Shaping a minibinder for a bacterial chaperone domain

The target is the ASP external chaperone domain-containing protein from a Deltaproteobacteria bacterium, possibly just one domain of it.

Target sequence: MIGLWLMCSGVLIPQSAWSLDPALREAFIASLPRGETFENDGSTYVWLPTLRAEKTDGRKAESSMNANAGSALTNPKMEDVIERKGLFAVYRRSLAGEASIHAVSGSSGDVQTYPVVLNLETKSLGIITGNLWLKLKDMQDARPIAEAFNMTLSFVNIAMETAFYEFPADVNILTLRKHLEADARISLVTLDMVDRISHPR

The starting design has 84 residues: DDYDKQKFYKLKAELRLADGDEDDWEPATFLVMYNSKTKVLYLISRQIGSLKLTFNDGSDDDADTIKAIVEELDFIRNFTLEEL

Predicted starting complex, target first:
Amino acid sequence: MIGLWLMCSGVLIPQSAWSLDPALREAFIASLPRGETFENDGSTYVWLPTLRAEKTDGRKAESSMNANAGSALTNPKMEDVIERKGLFAVYRRSLAGEASIHAVSGSSGDVQTYPVVLNLETKSLGIITGNLWLKLKDMQDARPIAEAFNMTLSFVNIAMETAFYEFPADVNILTLRKHLEADARISLVTLDMVDRISHPR
Amino acid sequence: DDYDKQKFYKLKAELRLADGDEDDWEPATFLVMYNSKTKVLYLISRQIGSLKLTFNDGSDDDADTIKAIVEELDFIRNFTLEEL
Repeated sequence: MIGLWLMCSGVLIPQSAWSLDPALREAFIASLPRGETFENDGSTYVWLPTLRAEKTDGRKAESSMNANAGSALTNPKMEDVIERKGLFAVYRRSLAGEASIHAVSGSSGDVQTYPVVLNLETKSLGIITGNLWLKLKDMQDARPIAEAFNMTLSFVNIAMETAFYEFPADVNILTLRKHLEADARISLVTLDMVDRISHPR
Repeated sequence: DDYDKQKFYKLKAELRLADGDEDDWEPATFLVMYNSKTKVLYLISRQIGSLKLTFNDGSDDDADTIKAIVEELDFIRNFTLEEL
């Protein structure tokens, strides 16, 4: 009878009800509009343009460390959050046009929001961060590539022939990835993701 | 810019859930990059993404420095560190 009550009182639906009934979660996600598909790190994903993620405030750094505080949810109500994954809360919202659904949003005055995707193999949600990995043919190209694509080079792993980058907010990720994949110096482009299962509360 | 001062580690730990109780911990594995020249540490996992930390003071041993930094984080516990 809880399910019938929830249908009659939409704004009072408990977030955790979906974590207790996998079939309801699966049906909800299956009903969402889908964007483009893409391959990443050996798996196939699809964009879910009506979902976004925000970082949650789950910790504080002490004075000897330089870590940023987490963020509070600025846009969604509690009932709009559908799942917590790692340090992120996933919610229903579309704030901007097509370019923003394929970007980390960093608009002035707003907290950053992150794109949400569906792993088509595991049926789990993934969150695209503002980072990516490049496998390079010549590691001396790591810094020139950062400059050419307006990215920040975070570090290189010479033994693995990979480099880790931060790309800017409000950049179209599909366009950036396409341009990186076309560059002859780059063997592989991998988007950094949060896509491991977490337990919502 | 001195890439031979970067070292990579695997950190196995328990990670506190963002909005869980003090007893809500889950297993986690992190890729760690530590640069002893710049004193920059990255913790990377598919559970939280990437976390960049800087540290002004440390021991001469890179592993001991990493452990000291991680011990100050209240969302990680019960960790082991293995150089890759």

Its site includes a strand surface around target W133, F155 and F164, plus a loop carrying target D195 and R196. Nothing here has been assayed, so all structures and effects on binding are model predictions. Mutations are always in the binder, and each mutant is compared with the parent sequence, the best design so far.

Is predicted binding preserved, improved or reduced by A18→P, Y42→W, S50→A and K67→R?

Result: Improved, and all four carry forward. In a shifted pose, the larger ring at strand position 42 keeps target S154 and F155 and adds N131, F164 and E166. Binder A50 trades a hydrogen bond with target N131 for a backbone one with D192. Binder P18 meets target R84, and binder K52 forms a salt bridge with target E166. Broader aromatic coverage may help, but no mutation is isolated.

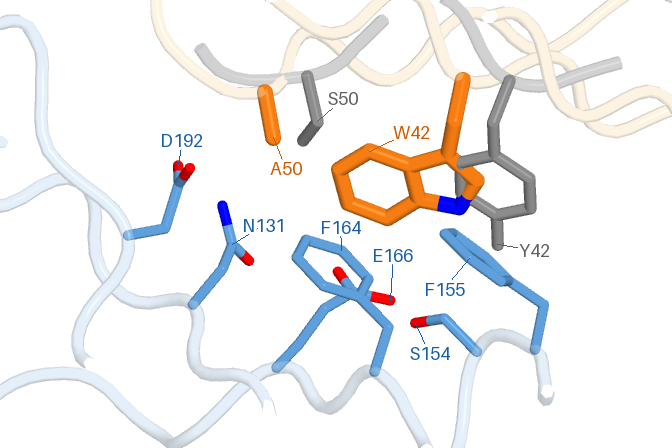
Y42→W and S50→A near target F155, F164 and D192, with old side chains gray, new ones orange and target residues blue. Dashes in these pictures mark polar contacts in a single prediction; the text counts only contacts that most of the models share.

Do Q6→D, E26→H, K52→F and L53→D make predicted binding stronger or weaker?

Result: Much weaker, with no reliable placement of the binder. In the parent, Q6 hydrogen-bonds to the backbone of target V156, and K52 pairs with target E166. Phenylalanine cannot form that salt bridge, which is one possible cause.

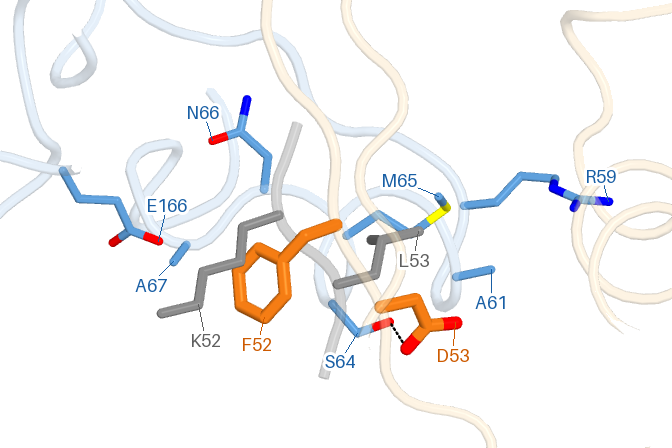
K52→F and L53→D with target R59, M65 and E166.

Is the mutant with D19→N and T38→K predicted to be at least as good as the parent?

Result: Yes, it surpasses it and becomes the parent. Binder loop residue 19 lets go of target R84, K38 grazes target L153 and S154, and Q6 settles against target V156. These small changes do not clearly explain the gain.

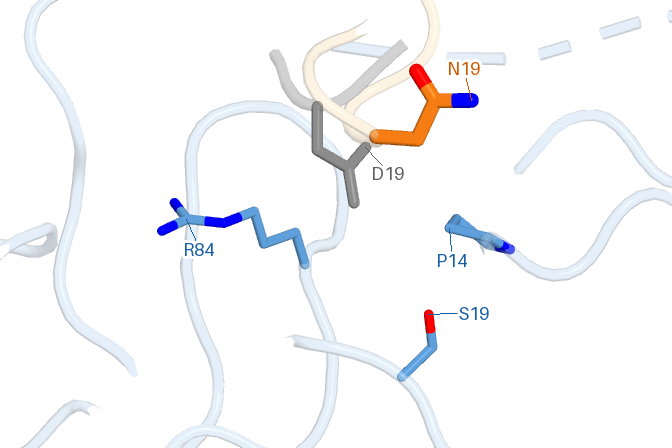
D19→N with target P14, S19 and R84.

Do K12→T and E72→D preserve, improve or reduce modelled binding?

Result: Roughly preserved, so the parent stays. Position 12 has no lasting contact either way. Although the pose shifts, the shorter acid at helix position 72 keeps its backbone hydrogen bond with target K60 and rests against S63. A bond between backbones plausibly tolerates this modest swap.

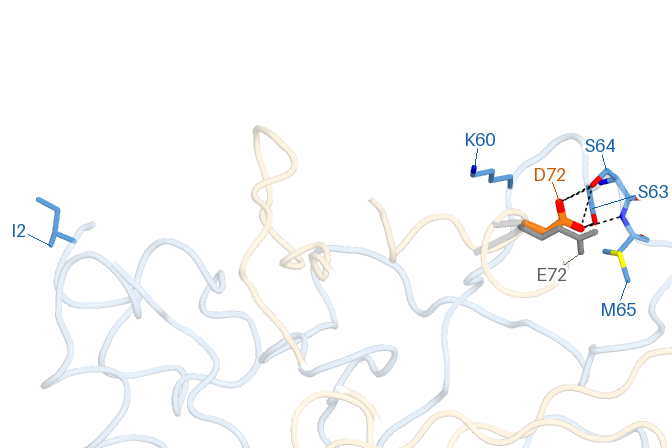
E72→D with target K60, S63 and M65.

With N19→H and K52→H, is binding expected to be stronger or weaker?

Result: Much weaker. Position 19 stays out of contact, while histidine at 52, shorter than lysine and mostly neutral, only brushes target E166. The pose moves, and binder P18 leaves target R84. The lost salt bridge is the likeliest explanation.

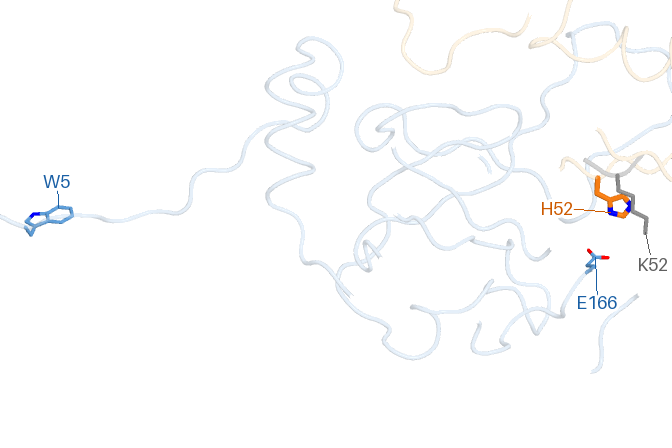
K52→H with target W5 and E166.

Does the mutant with D2→N, E26→A and F55→M reach the parent's predicted level?

Result: Yes, it about matches it, but is not kept. Binder N2 grazes target R143, and position 55 remains off the interface. Alanine at 26 gives up a hydrogen bond to target S198, suggesting that this bond is dispensable.

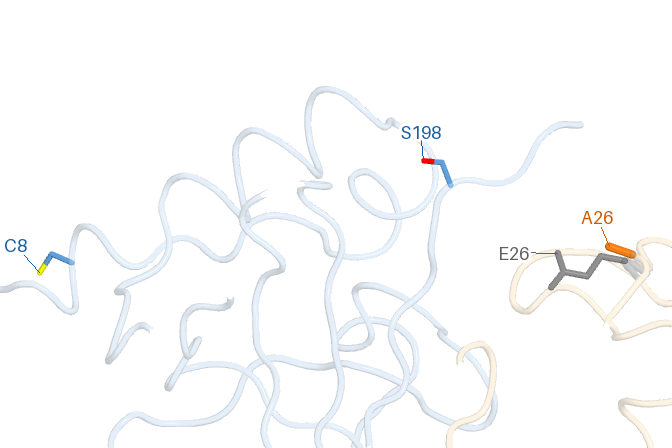
E26→A with target C8 and S198.

Is computed binding preserved, improved or reduced after K38→L, W42→N and E72→R?

Result: Sharply reduced, and the binder cannot be placed with confidence. Small, polar asparagine is unlikely to cover target F155 and F164 as tryptophan does. The mutant also loses a positive charge at 38 and reverses the charge beside target K60, so the cause may be shared.

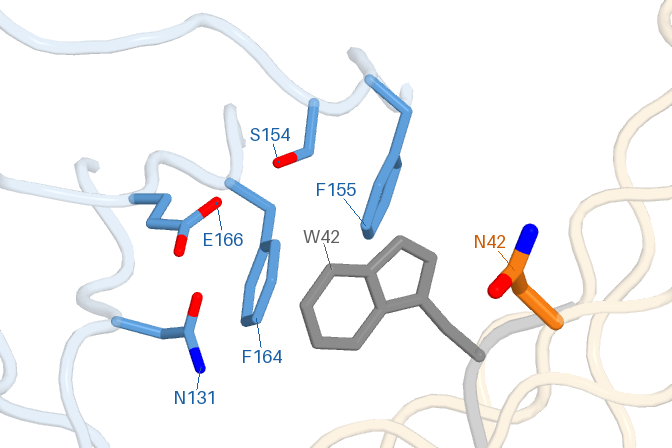
W42→N with target N131, F155, F164 and E166.

Stronger or weaker: what is the prediction for E26→Q, G49→L, N56→T and L73→F?

Result: Much weaker, with no trustworthy pose. In the parent, G49 lies near target D192 to V194, and L73 skims target G58 to K60. Extra bulk could crowd either spot, though this cannot be confirmed.

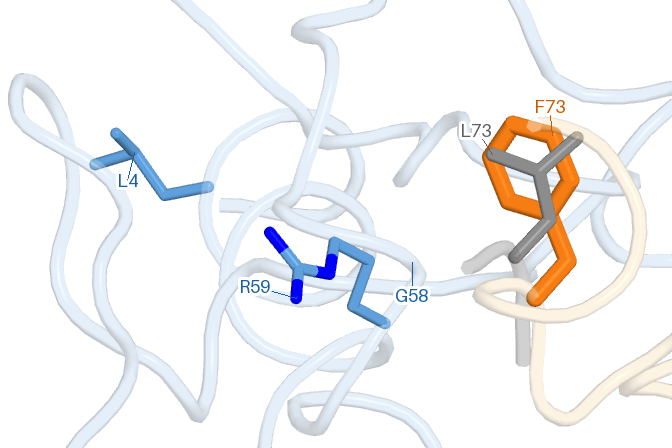
L73→F with target L4, G58 and R59.

Is the mutant with L17→D, W42→F, Q47→E and E71→K expected to keep up with the parent?

Result: Yes, about level, and the parent stays. Binder F42 retains target S154, F155 and F164 while losing N131 and E166, so a smaller aromatic ring appears workable. Binder K71 keeps the backbone bond to target K60, E47 makes only light contact, and D17 has no steady partner.

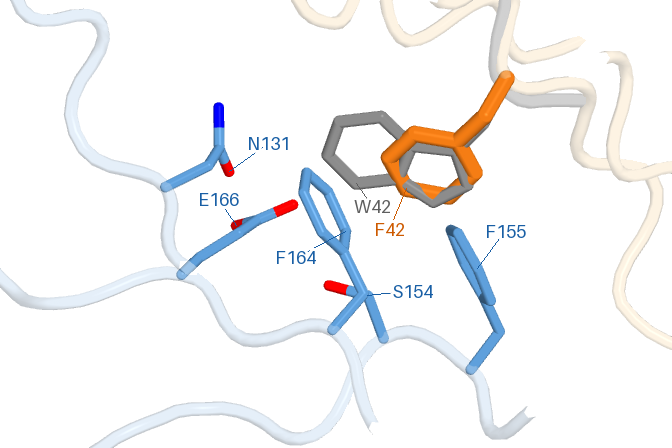
W42→F with target S154, F155 and F164.

Do L17→P and L53→F leave predicted binding preserved, improved or reduced?

Result: Greatly reduced. Neither position makes firm contact before or after, so the contacts say little about why, although the pose shifts. Proline removes a backbone hydrogen-bond donor from a strand and may disturb the binder's own fold.

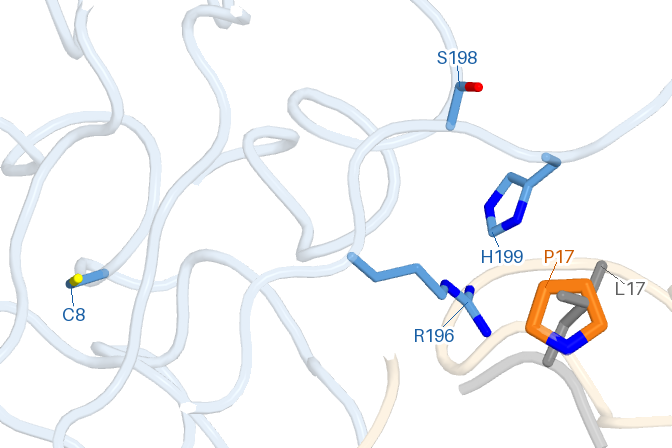
L17→P with target R196, S198 and H199.

Is modelled binding stronger or weaker with Q6→W and W42→S?

Result: Much weaker, and no dependable pose emerges. Bulky tryptophan replaces the glutamine that bonds to target V156, while serine removes the ring covering target F155 and F164. Together with the asparagine mutant, this suggests that 42 needs an aromatic side chain.

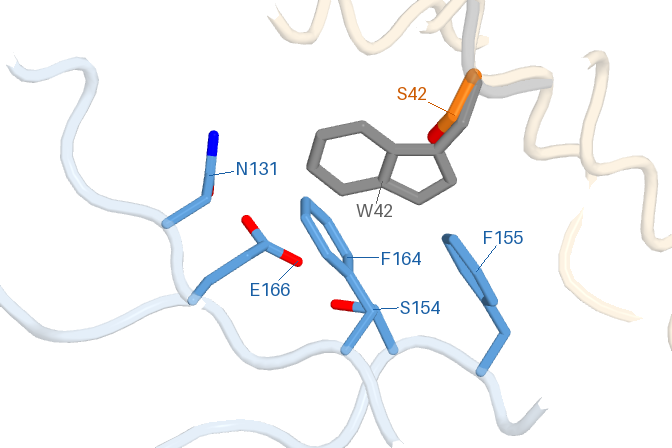
W42→S laid onto the earlier design's pose, with target F155, F164 and E166.

Does the mutant with I44→Y, Q47→T, I48→A and K52→F at least equal the parent in predicted binding?

Result: No, it falls far short. In a shifted pose, binder Y44 keeps target W133 but loses F155, and A48 no longer reaches the target. Binder F52 loses target E166 entirely. That recurring loss is a better suspect than the F155 contact, which also disappears in the harmless K12→T, E72→D mutant.

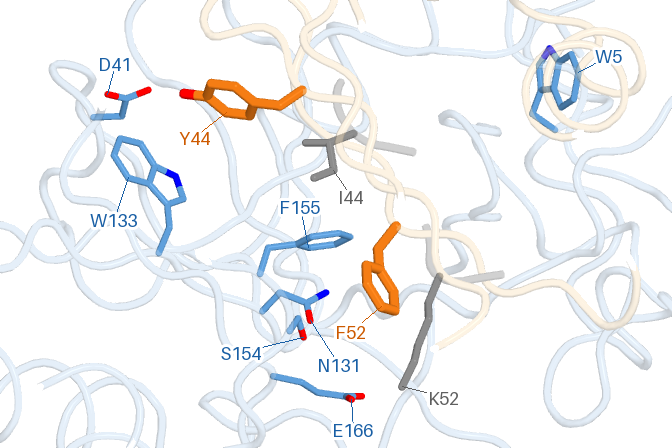
I44→Y and K52→F with target W133, F155 and E166.

Is predicted binding preserved, improved or reduced by Y3→L, Q47→E and L51→D?

Result: Improved, and all three join the parent sequence. Binder L3 gives up a hydrogen bond to target R143 but keeps the nonpolar contacts with L153 and V156. Binder E47 rests on target I197, and D51 adds a salt bridge to target K55 while still touching L87. That charge pair is an appealing explanation, though it is never tested alone.

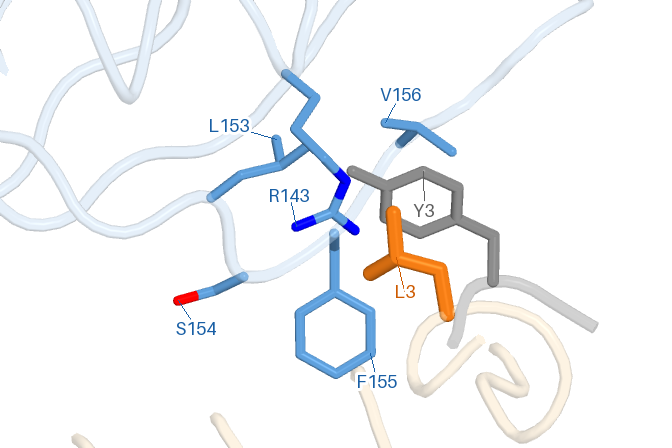
Y3→L with target R143, L153 and V156.

Should we expect stronger or weaker binding from L3→M, N35→I, K52→P and E71→S?

Result: Much weaker, with the binder's position uncertain. All four sites touch the target in the parent, with N35 against target F155. Proline at 52 both removes the charge facing target E166 and could distort its strand.

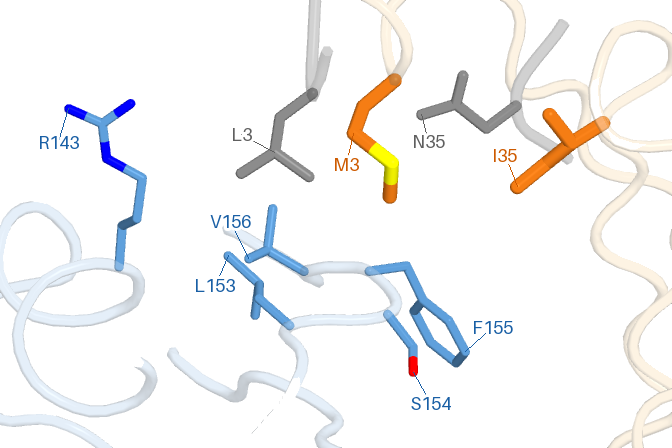
L3→M and N35→I with target L153, F155 and V156.

Does the mutant with E71→R and F75→L hold the parent's level of computed binding?

Result: No, it falls short. Binder R71 keeps the backbone bond to target K60, as lysine did. Leucine at loop position 75 holds target L87 but loses G58, and binder I48 slips off that same leucine. The broader phenylalanine probably fills this corner better.

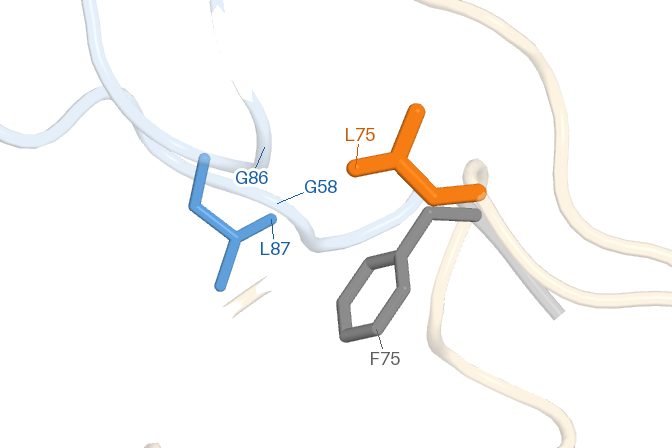
F75→L with target G58, G86 and L87.

Is modelled binding preserved, improved or reduced with L17→K and A50→G?

Result: Reduced. Position 17 stays clear of the target. Glycine at 50 makes backbone bonds to target N131 and D192 but loses F164, which both serine and alanine touch. Binder M33 also leaves target W133. A small side chain at 50 seems to support this aromatic patch.

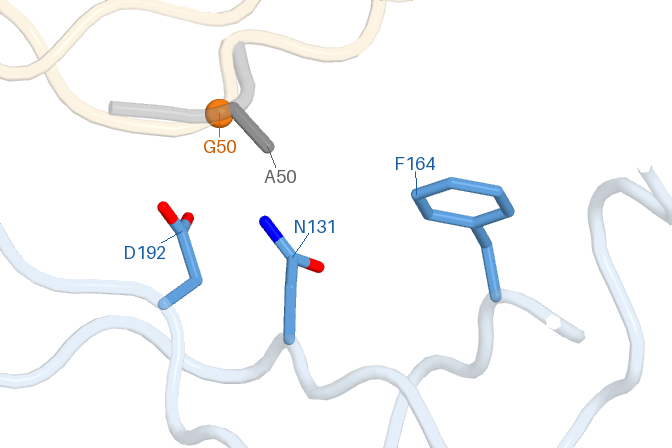
A50→G with target N131, F164 and D192.

Do K38→Y and L73→H give stronger or weaker predicted binding?

Result: Much weaker. Binder K38 now hydrogen-bonds to the backbone of target L153, and tyrosine loses that bond. Histidine at 73 withdraws from target G58 to K60, and binder D74 loses target R59. Either mutation could be responsible.

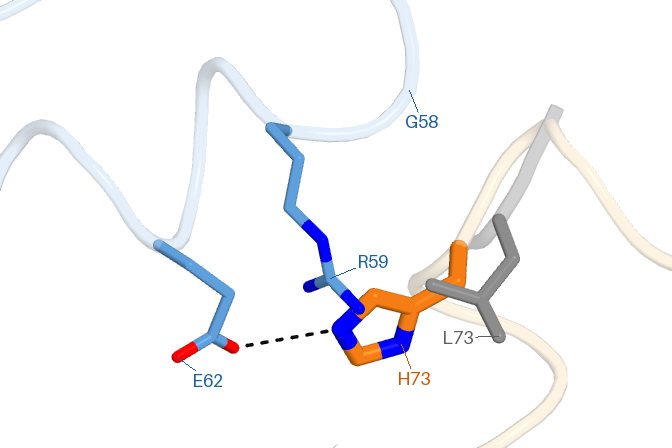
L73→H with target G58, R59 and E62.

The best design overall carries A18→P, Y42→W, S50→A, K67→R, D19→N, T38→K, Y3→L, Q47→E and L51→D. It is predicted to bind far better than the start, with a confidently modelled interface.

Final sequence: DDLDKQKFYKLKAELRLPNGDEDDWEPATFLVMYNSKKKVLWLISREIGADKLTFNDGSDDDADTIRAIVEELDFIRNFTLEEL

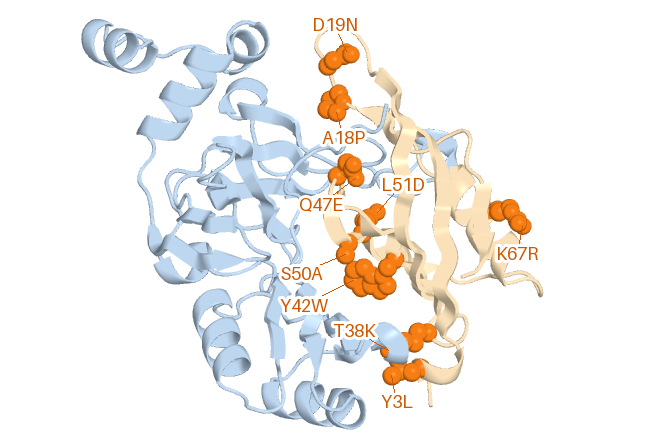
The final complex, with the target pale blue, the binder pale orange and side chains that differ from the start as orange spheres.

The predictions favor covering target W133, F155 and F164 with an aromatic residue at binder position 42, supported by F8, M33, I44 and a small A50. Nearby, they favor binder L3 and Q6 against target V156, and K38 bonding to the backbone of target L153. Binder I48 and F75 supply nonpolar contact with target L87.

Around this core, the favored design pairs opposite charges: binder K52 with target E166, D51 with K55, R46 with D195 and D1 with R143. The backbone of binder residues 71, 72 and 74 holds the target's G58 to K60 stretch.

The predictions argue against small polar residues at 42, glycine at 50, a smaller side chain at 75 and proline in the strands. Every mutant that replaces binder Q6, K38, K52, L53 or L73 also fares much worse. Since mutations always come in groups, these are patterns rather than separately proven effects.